# Designing a minibinder against an Lsr2-like protein

The target was an Lsr2-like protein from Actinomycetes, or possibly one domain of it.

Target sequence: MAKIQKVTFVDDLDGHEIDSDDAHTVSWSWLGVDYELDVSSANLDKVENGKVTVAKLLDVSTRVGGRKRATTTRSNSAPSSSSKSSSSPTTEIREWAIGAGYDVAPRGRLPKDIVDAYEAAH

Starting binder sequence: SNMTYEPGIIAWKDGKPVVLGMGDEANKKAEKFLEENPNVSEDNIIPIPFKKSEPEKIKKADKVFKKYEEKGDVSDKDVEELMKEAEDIKNQ

All structures and binding effects described here were predicted by computation, not measured.

Step 1. Glu31→Gln, in the binder's first helix, was predicted to be harmless but no improvement, so the starting design was retained. Both side chains rested against the target's Leu31. They are nearly the same shape, and the negative charge apparently mattered little beside this nonpolar neighbor.

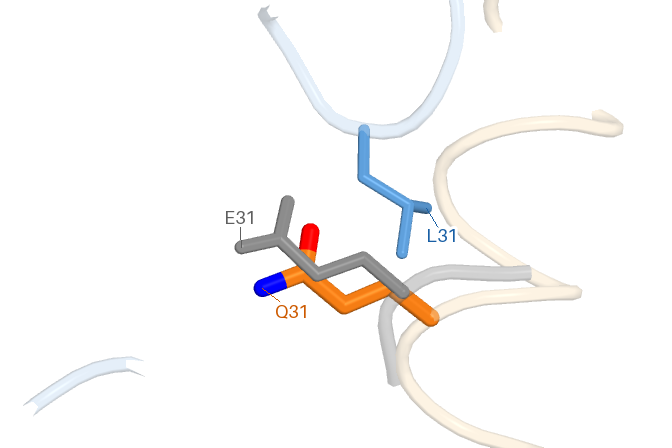
Glu31→Gln, with the binder's old side chain in gray, its new one in orange and the target's Leu31 in blue. Here and below, any dashes link polar atoms that lie close in one sampled model; the text counts only contacts that most of the models share.

Step 2. Pro47→Val, in the binder's third strand, was expected to hurt and was dropped. Proline had nestled against the target's Thr53, Val54 and Leu57, of which valine kept only Val54. The binder also lost Asn27's hydrogen bond to the backbone of target Leu31 and Ile46's contact with target Gly50. Valine usually suits a strand, but the proline ring seemed to fit this surface better.

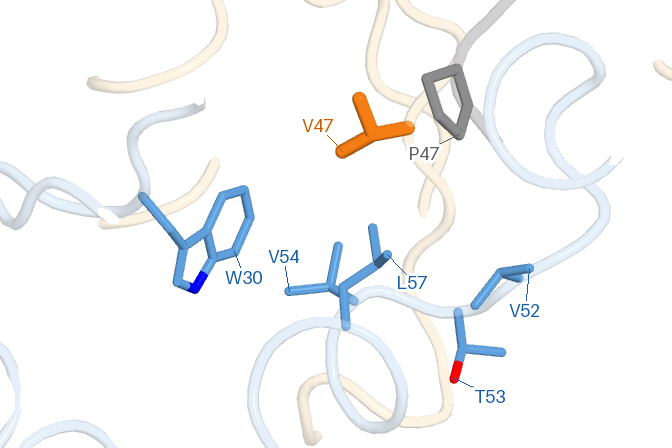
Pro47→Val among the target's Trp30, Val52, Thr53, Val54 and Leu57.

Step 3. Asn39→Tyr and Glu42→Leu, made together in a binder loop, were predicted to be harmful and were discarded. Asn39 had only grazed the target's Arg109, and tyrosine found no lasting partner. Leucine kept Glu42's contacts with target Val54 and Ala55, but lost the hydrogen bond to target Trp30 and the packing against Trp30 and Leu58. Binder Asp43 also came away from target Ala55. A leucine side chain cannot accept a hydrogen bond, which offered a plausible explanation, though neither substitution was tested alone.

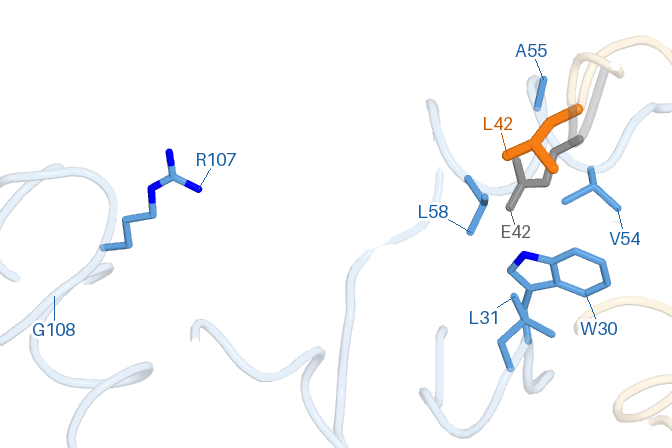
Glu42→Leu with nearby target residues, including Trp30, Val54, Ala55 and Leu58.

Step 4. Tyr5→Trp, in the binder's first strand, was predicted to be helpful and gave the best design so far. Tyrosine had touched the target's Val26, Leu44 and Glu48, hydrogen bonding to the last. Tryptophan gave up Glu48 but added the target's Trp28, Leu37, Val47 and Leu57, along with a backbone hydrogen bond to Ser27. Binder Met3 and Thr4 also settled against target Val26 and Ser27, respectively. The larger ring probably filled this hydrophobic patch more completely, outweighing the lost polar contact.

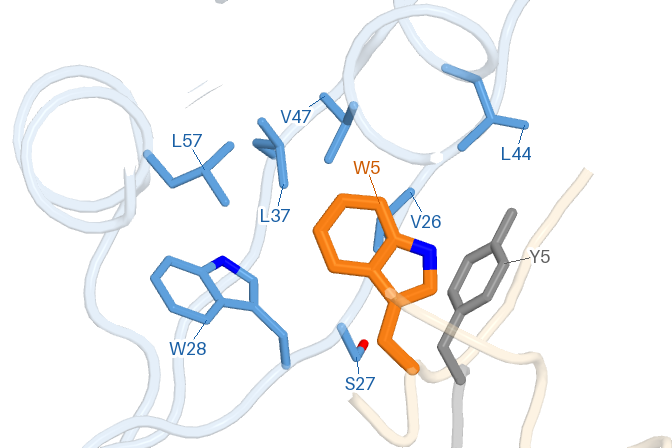
Tyr5→Trp among the target's Val26, Ser27, Trp28, Leu37, Leu44, Val47 and Leu57.

Step 5. Ser1→Asp, at the binder's N-terminus, was expected to hurt relative to the Trp5 design, so serine stayed. Both residues made backbone hydrogen bonds with the target's Ala23 and Thr25 and a hydrogen bond to its His24. The contacts did not explain the difference.

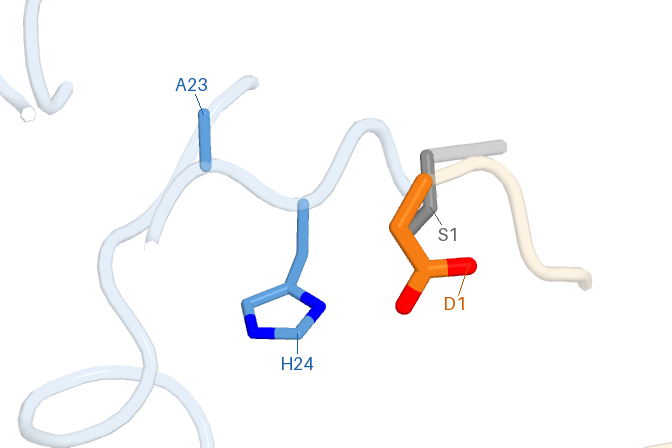
Ser1→Asp beside the target's Ala23 and His24.

Step 6. Ala30→Tyr in the binder's first helix and Pro47→Trp in its third strand were together predicted to be very harmful, and neither was kept. Tyrosine added target Leu31 to alanine's contact with target Trp30, while tryptophan traded the target's Thr53 for Trp28. The binder shifted, gaining a salt bridge from its Glu31 to target Arg67, but its Ile9 and Asn27 left target Trp30, and Asn27 lost its hydrogen bond to target Leu31. The combined bulk may have been more than the original fit could hold.

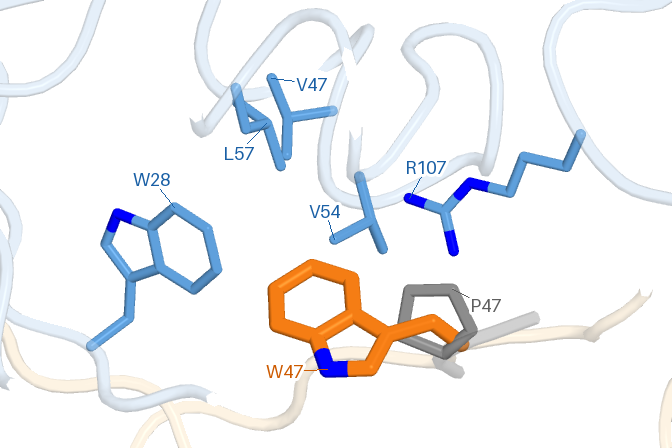
Pro47→Trp near the target's Trp28, Val47, Val54 and Leu57, with the earlier binder overlaid on the new pose.

Step 7. Thr4→Ser, in the binder's first strand, was predicted to be neutral and was not carried forward. Threonine had leaned on the target's Ser27, whereas serine only brushed it. The missing methyl group seemed to contribute little.

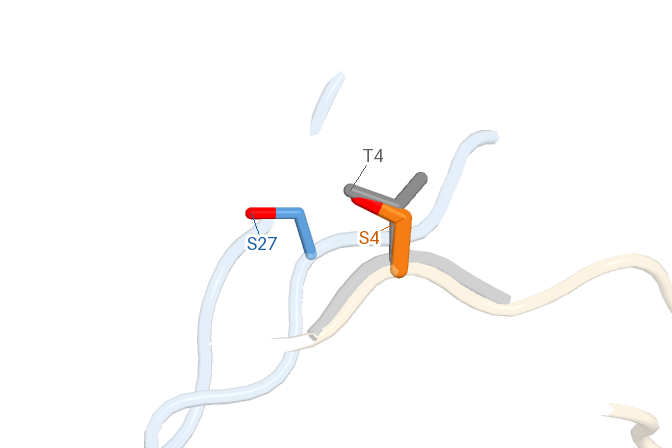
Thr4→Ser next to the target's Ser27.

Step 8. Ser1→Gly was predicted to be harmful, leaving the Trp5 design as the best so far. The backbone hydrogen bonds to the target's Ala23 and Thr25 survived, but the bond to its His24 disappeared. That loss, or glycine's flexibility, may have contributed. However, aspartate had kept a bond to His24 and also fared worse, so that bond alone could not account for the preference for serine.

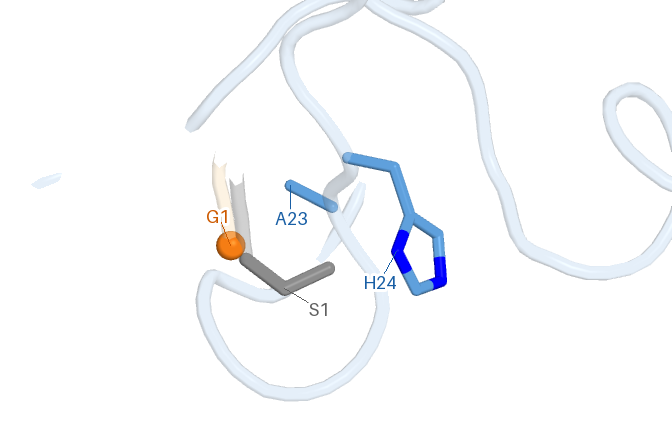
Ser1→Gly beside the target's Ala23 and His24.

Step 9. Thr4→Ile was expected neither to help nor to hurt, and threonine remained. Like serine, isoleucine made only glancing contact with the target's Ser27. With a smaller polar residue and a larger nonpolar one both tolerated, this binder position appeared undemanding.

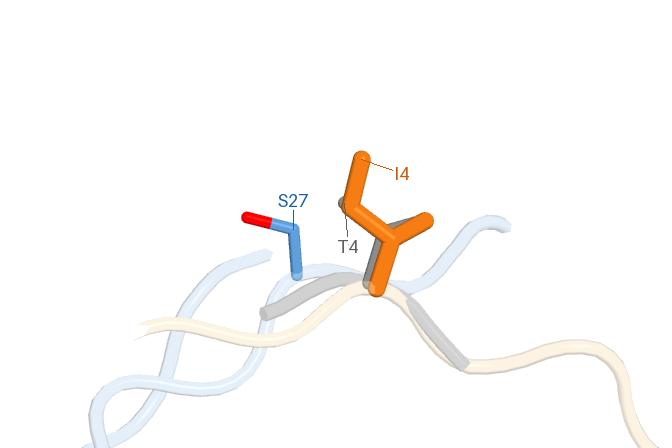
Thr4→Ile next to the target's Ser27.

Step 10. Pro49→Phe, in the binder's third strand, was expected to help and joined Trp5 in the best design so far. Phenylalanine kept proline's contacts with the target's Val47 and Glu48, reached its Trp28 and Leu57, and formed a backbone hydrogen bond with Glu48. That same target glutamate gained packing and a hydrogen bond from binder Trp5, plus a salt bridge from binder Lys51. The benefit may have come both from placing another aromatic ring on the hydrophobic patch and from supplying the backbone NH that proline lacks.

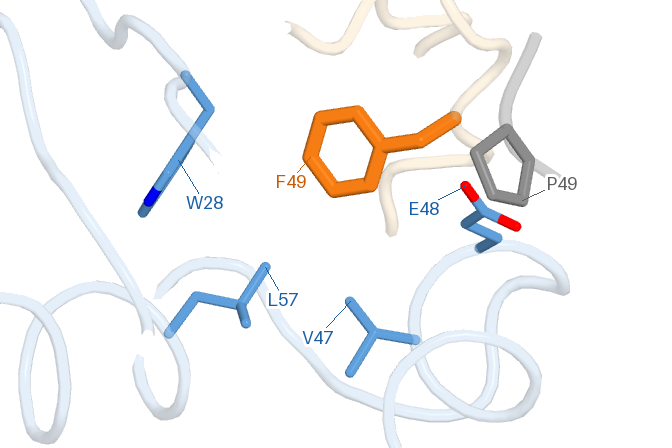
Pro49→Phe among the target's Trp28, Val47, Glu48 and Leu57.

Step 11. Pro47→Ser was predicted to be harmful and was set aside. In the Phe49 design, proline sat against the target's Val54, while serine merely skimmed its Val47, Gly50 and Val54. Binder Met83 picked up target Gly50, but binder Trp5 lost target Leu37. Taken with the valine result, this suggested that proline's particular shape, or its restraint on the backbone, mattered here.

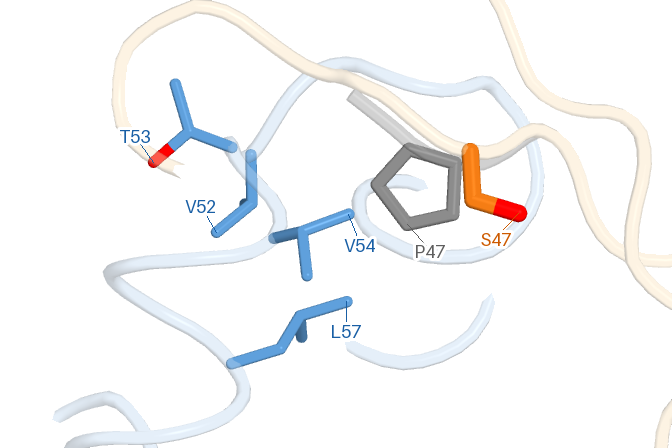
Pro47→Ser near the target's Val52, Thr53, Val54 and Leu57.

Step 12. Asn2→Arg, in the binder's first strand, made no appreciable difference to predicted binding and was not adopted. Arginine lay against the target's Thr25, which asparagine had scarcely reached, and binder Pro47 regained contact with target Thr53. Extra contact with these small polar residues was apparently worth little.

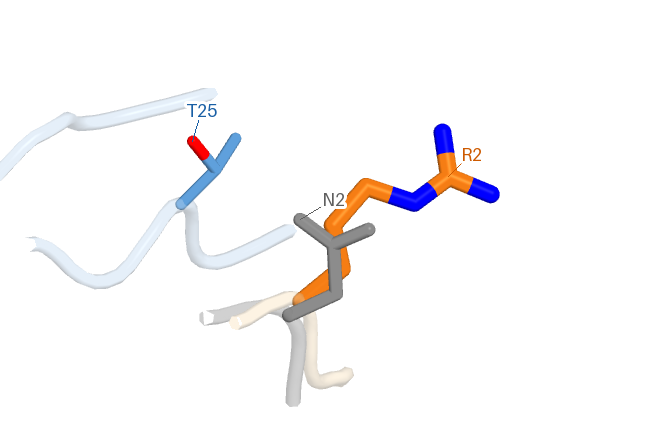
Asn2→Arg beside the target's Thr25.

Step 13. Asn44→Thr, in a binder loop, was predicted to be harmless, and the best design so far stayed the same. Neither residue engaged the target consistently, which fitted the outcome. Binder Pro47 again picked up target Thr53 without evident benefit.

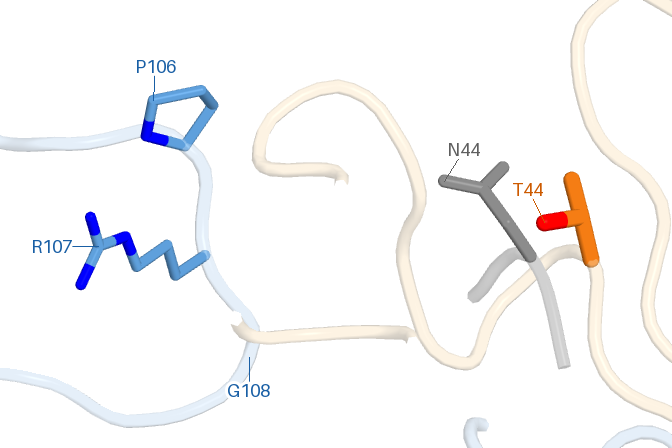
Asn44→Thr, shown with the target's Pro106, Arg107 and Gly108.

Step 14. Glu31→Lys in the binder's first helix and Lys51→Met in its third strand were together predicted to be helpful, and both entered the best design so far. Lys31 made lighter contact with the target's Leu31 than glutamate had. Met51 exchanged the salt bridge to target Glu48 for contact with target Leu44, which binder Met3 no longer touched. A flexible nonpolar side chain may have suited the edge of the hydrophobic patch better than a charged one, but the credit could not be assigned to either substitution alone.

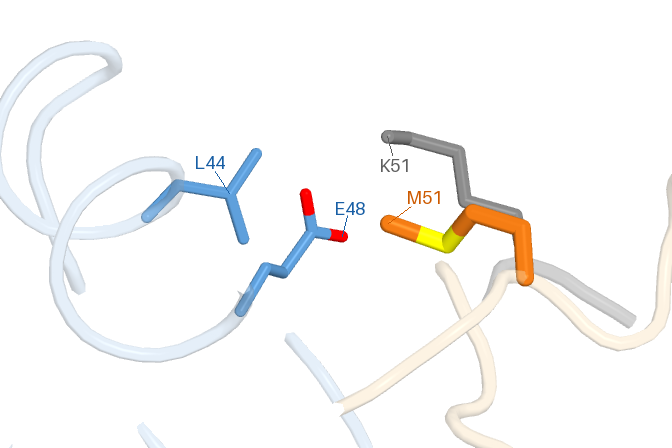
Lys51→Met near the target's Leu44 and Glu48.

Step 15. Ala30→Phe was expected to hurt badly and was rejected. The ring touched the target's Leu31 as well as Trp30, alanine's partner. Meanwhile, binder Asn27 lost its hydrogen bond to target Leu31, binder Glu42 its packing against target Trp30, and binder Asp43 its contact with target Ala55. This echoed the tyrosine in step 6 and suggested that a large ring here crowded out neighboring interactions.

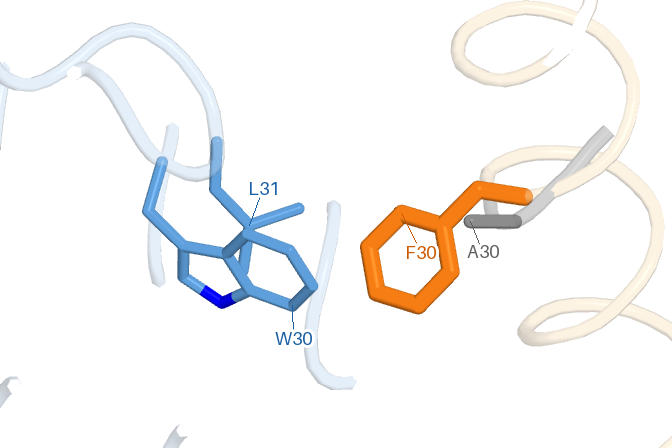
Ala30→Phe beside the target's Trp30 and Leu31, with the earlier binder overlaid on the new pose.

Step 16. Asp43→Asn, in the binder loop before the third strand, was predicted to be neutral, so aspartate was kept. These similarly shaped residues both rested on the target's Ala55, a contact with no obvious need for a charge.

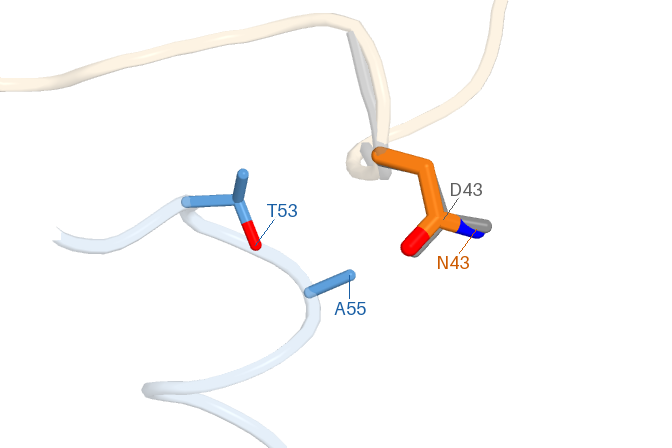
Asp43→Asn near the target's Thr53 and Ala55, with the earlier binder overlaid on the new pose.

Step 17. Lys31→Met was expected to leave binding about the same and was not retained. Methionine restored closer contact with the target's Leu31, to no clear advantage. As in step 1, this binder position seemed fairly indifferent to charge.

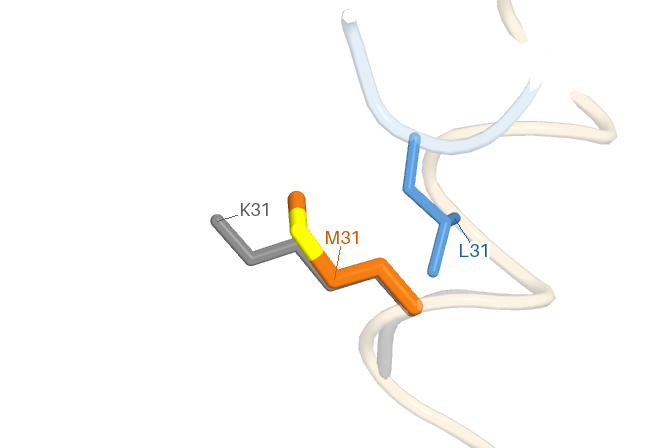
Lys31→Met beside the target's Leu31, with the earlier binder overlaid on the new pose.

The best design overall came from step 14 and carried Tyr5→Trp, Glu31→Lys, Pro49→Phe and Lys51→Met. It was predicted to bind far better than the starting design, and its interface was modelled with confidence.

Final binder sequence: SNMTWEPGIIAWKDGKPVVLGMGDEANKKAKKFLEENPNVSEDNIIPIFFMKSEPEKIKKADKVFKKYEEKGDVSDKDVEELMKEAEDIKNQ

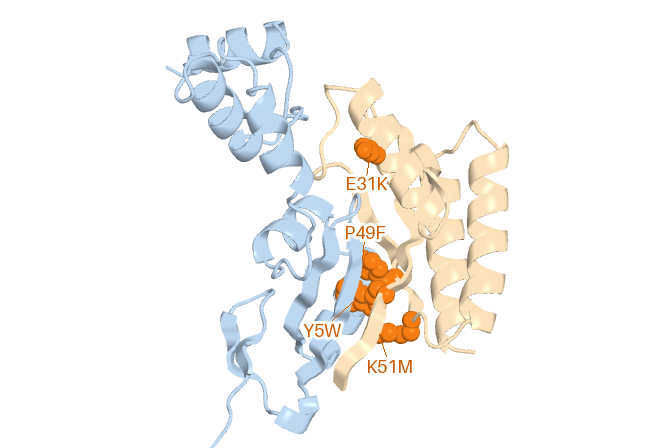
The final complex, with the target in pale blue, the binder in pale orange and the side chains that differ from the start as orange spheres.

The predictions favored large aromatic side chains at binder positions 5 and 49. Tryptophan and phenylalanine there covered the target's hydrophobic patch of Val26, Trp28, Leu37, Leu44, Val47 and Leu57, with binder Met51 alongside, although methionine was favored only as part of a pair. Backbone hydrogen bonds framed this core, linking binder Met3 and Trp5 to target Ser27, and binder Glu42, Ile45 and Phe49 to target Ala55, Val54 and Glu48, respectively.

Around the target's Trp30 and Val54, the predictions favored keeping the existing fit: a small alanine at binder position 30, proline at 47 and probably a hydrogen-bonding glutamate at 42. Serine was preferred at binder position 1, although it was not among the final design's contacts, while positions 2, 4, 31, 43 and 44 tolerated the single substitutions tried. The changes to avoid, by these predictions, were replacing the binder's Pro47 or Ser1 and, above all, putting a bulky ring at position 30.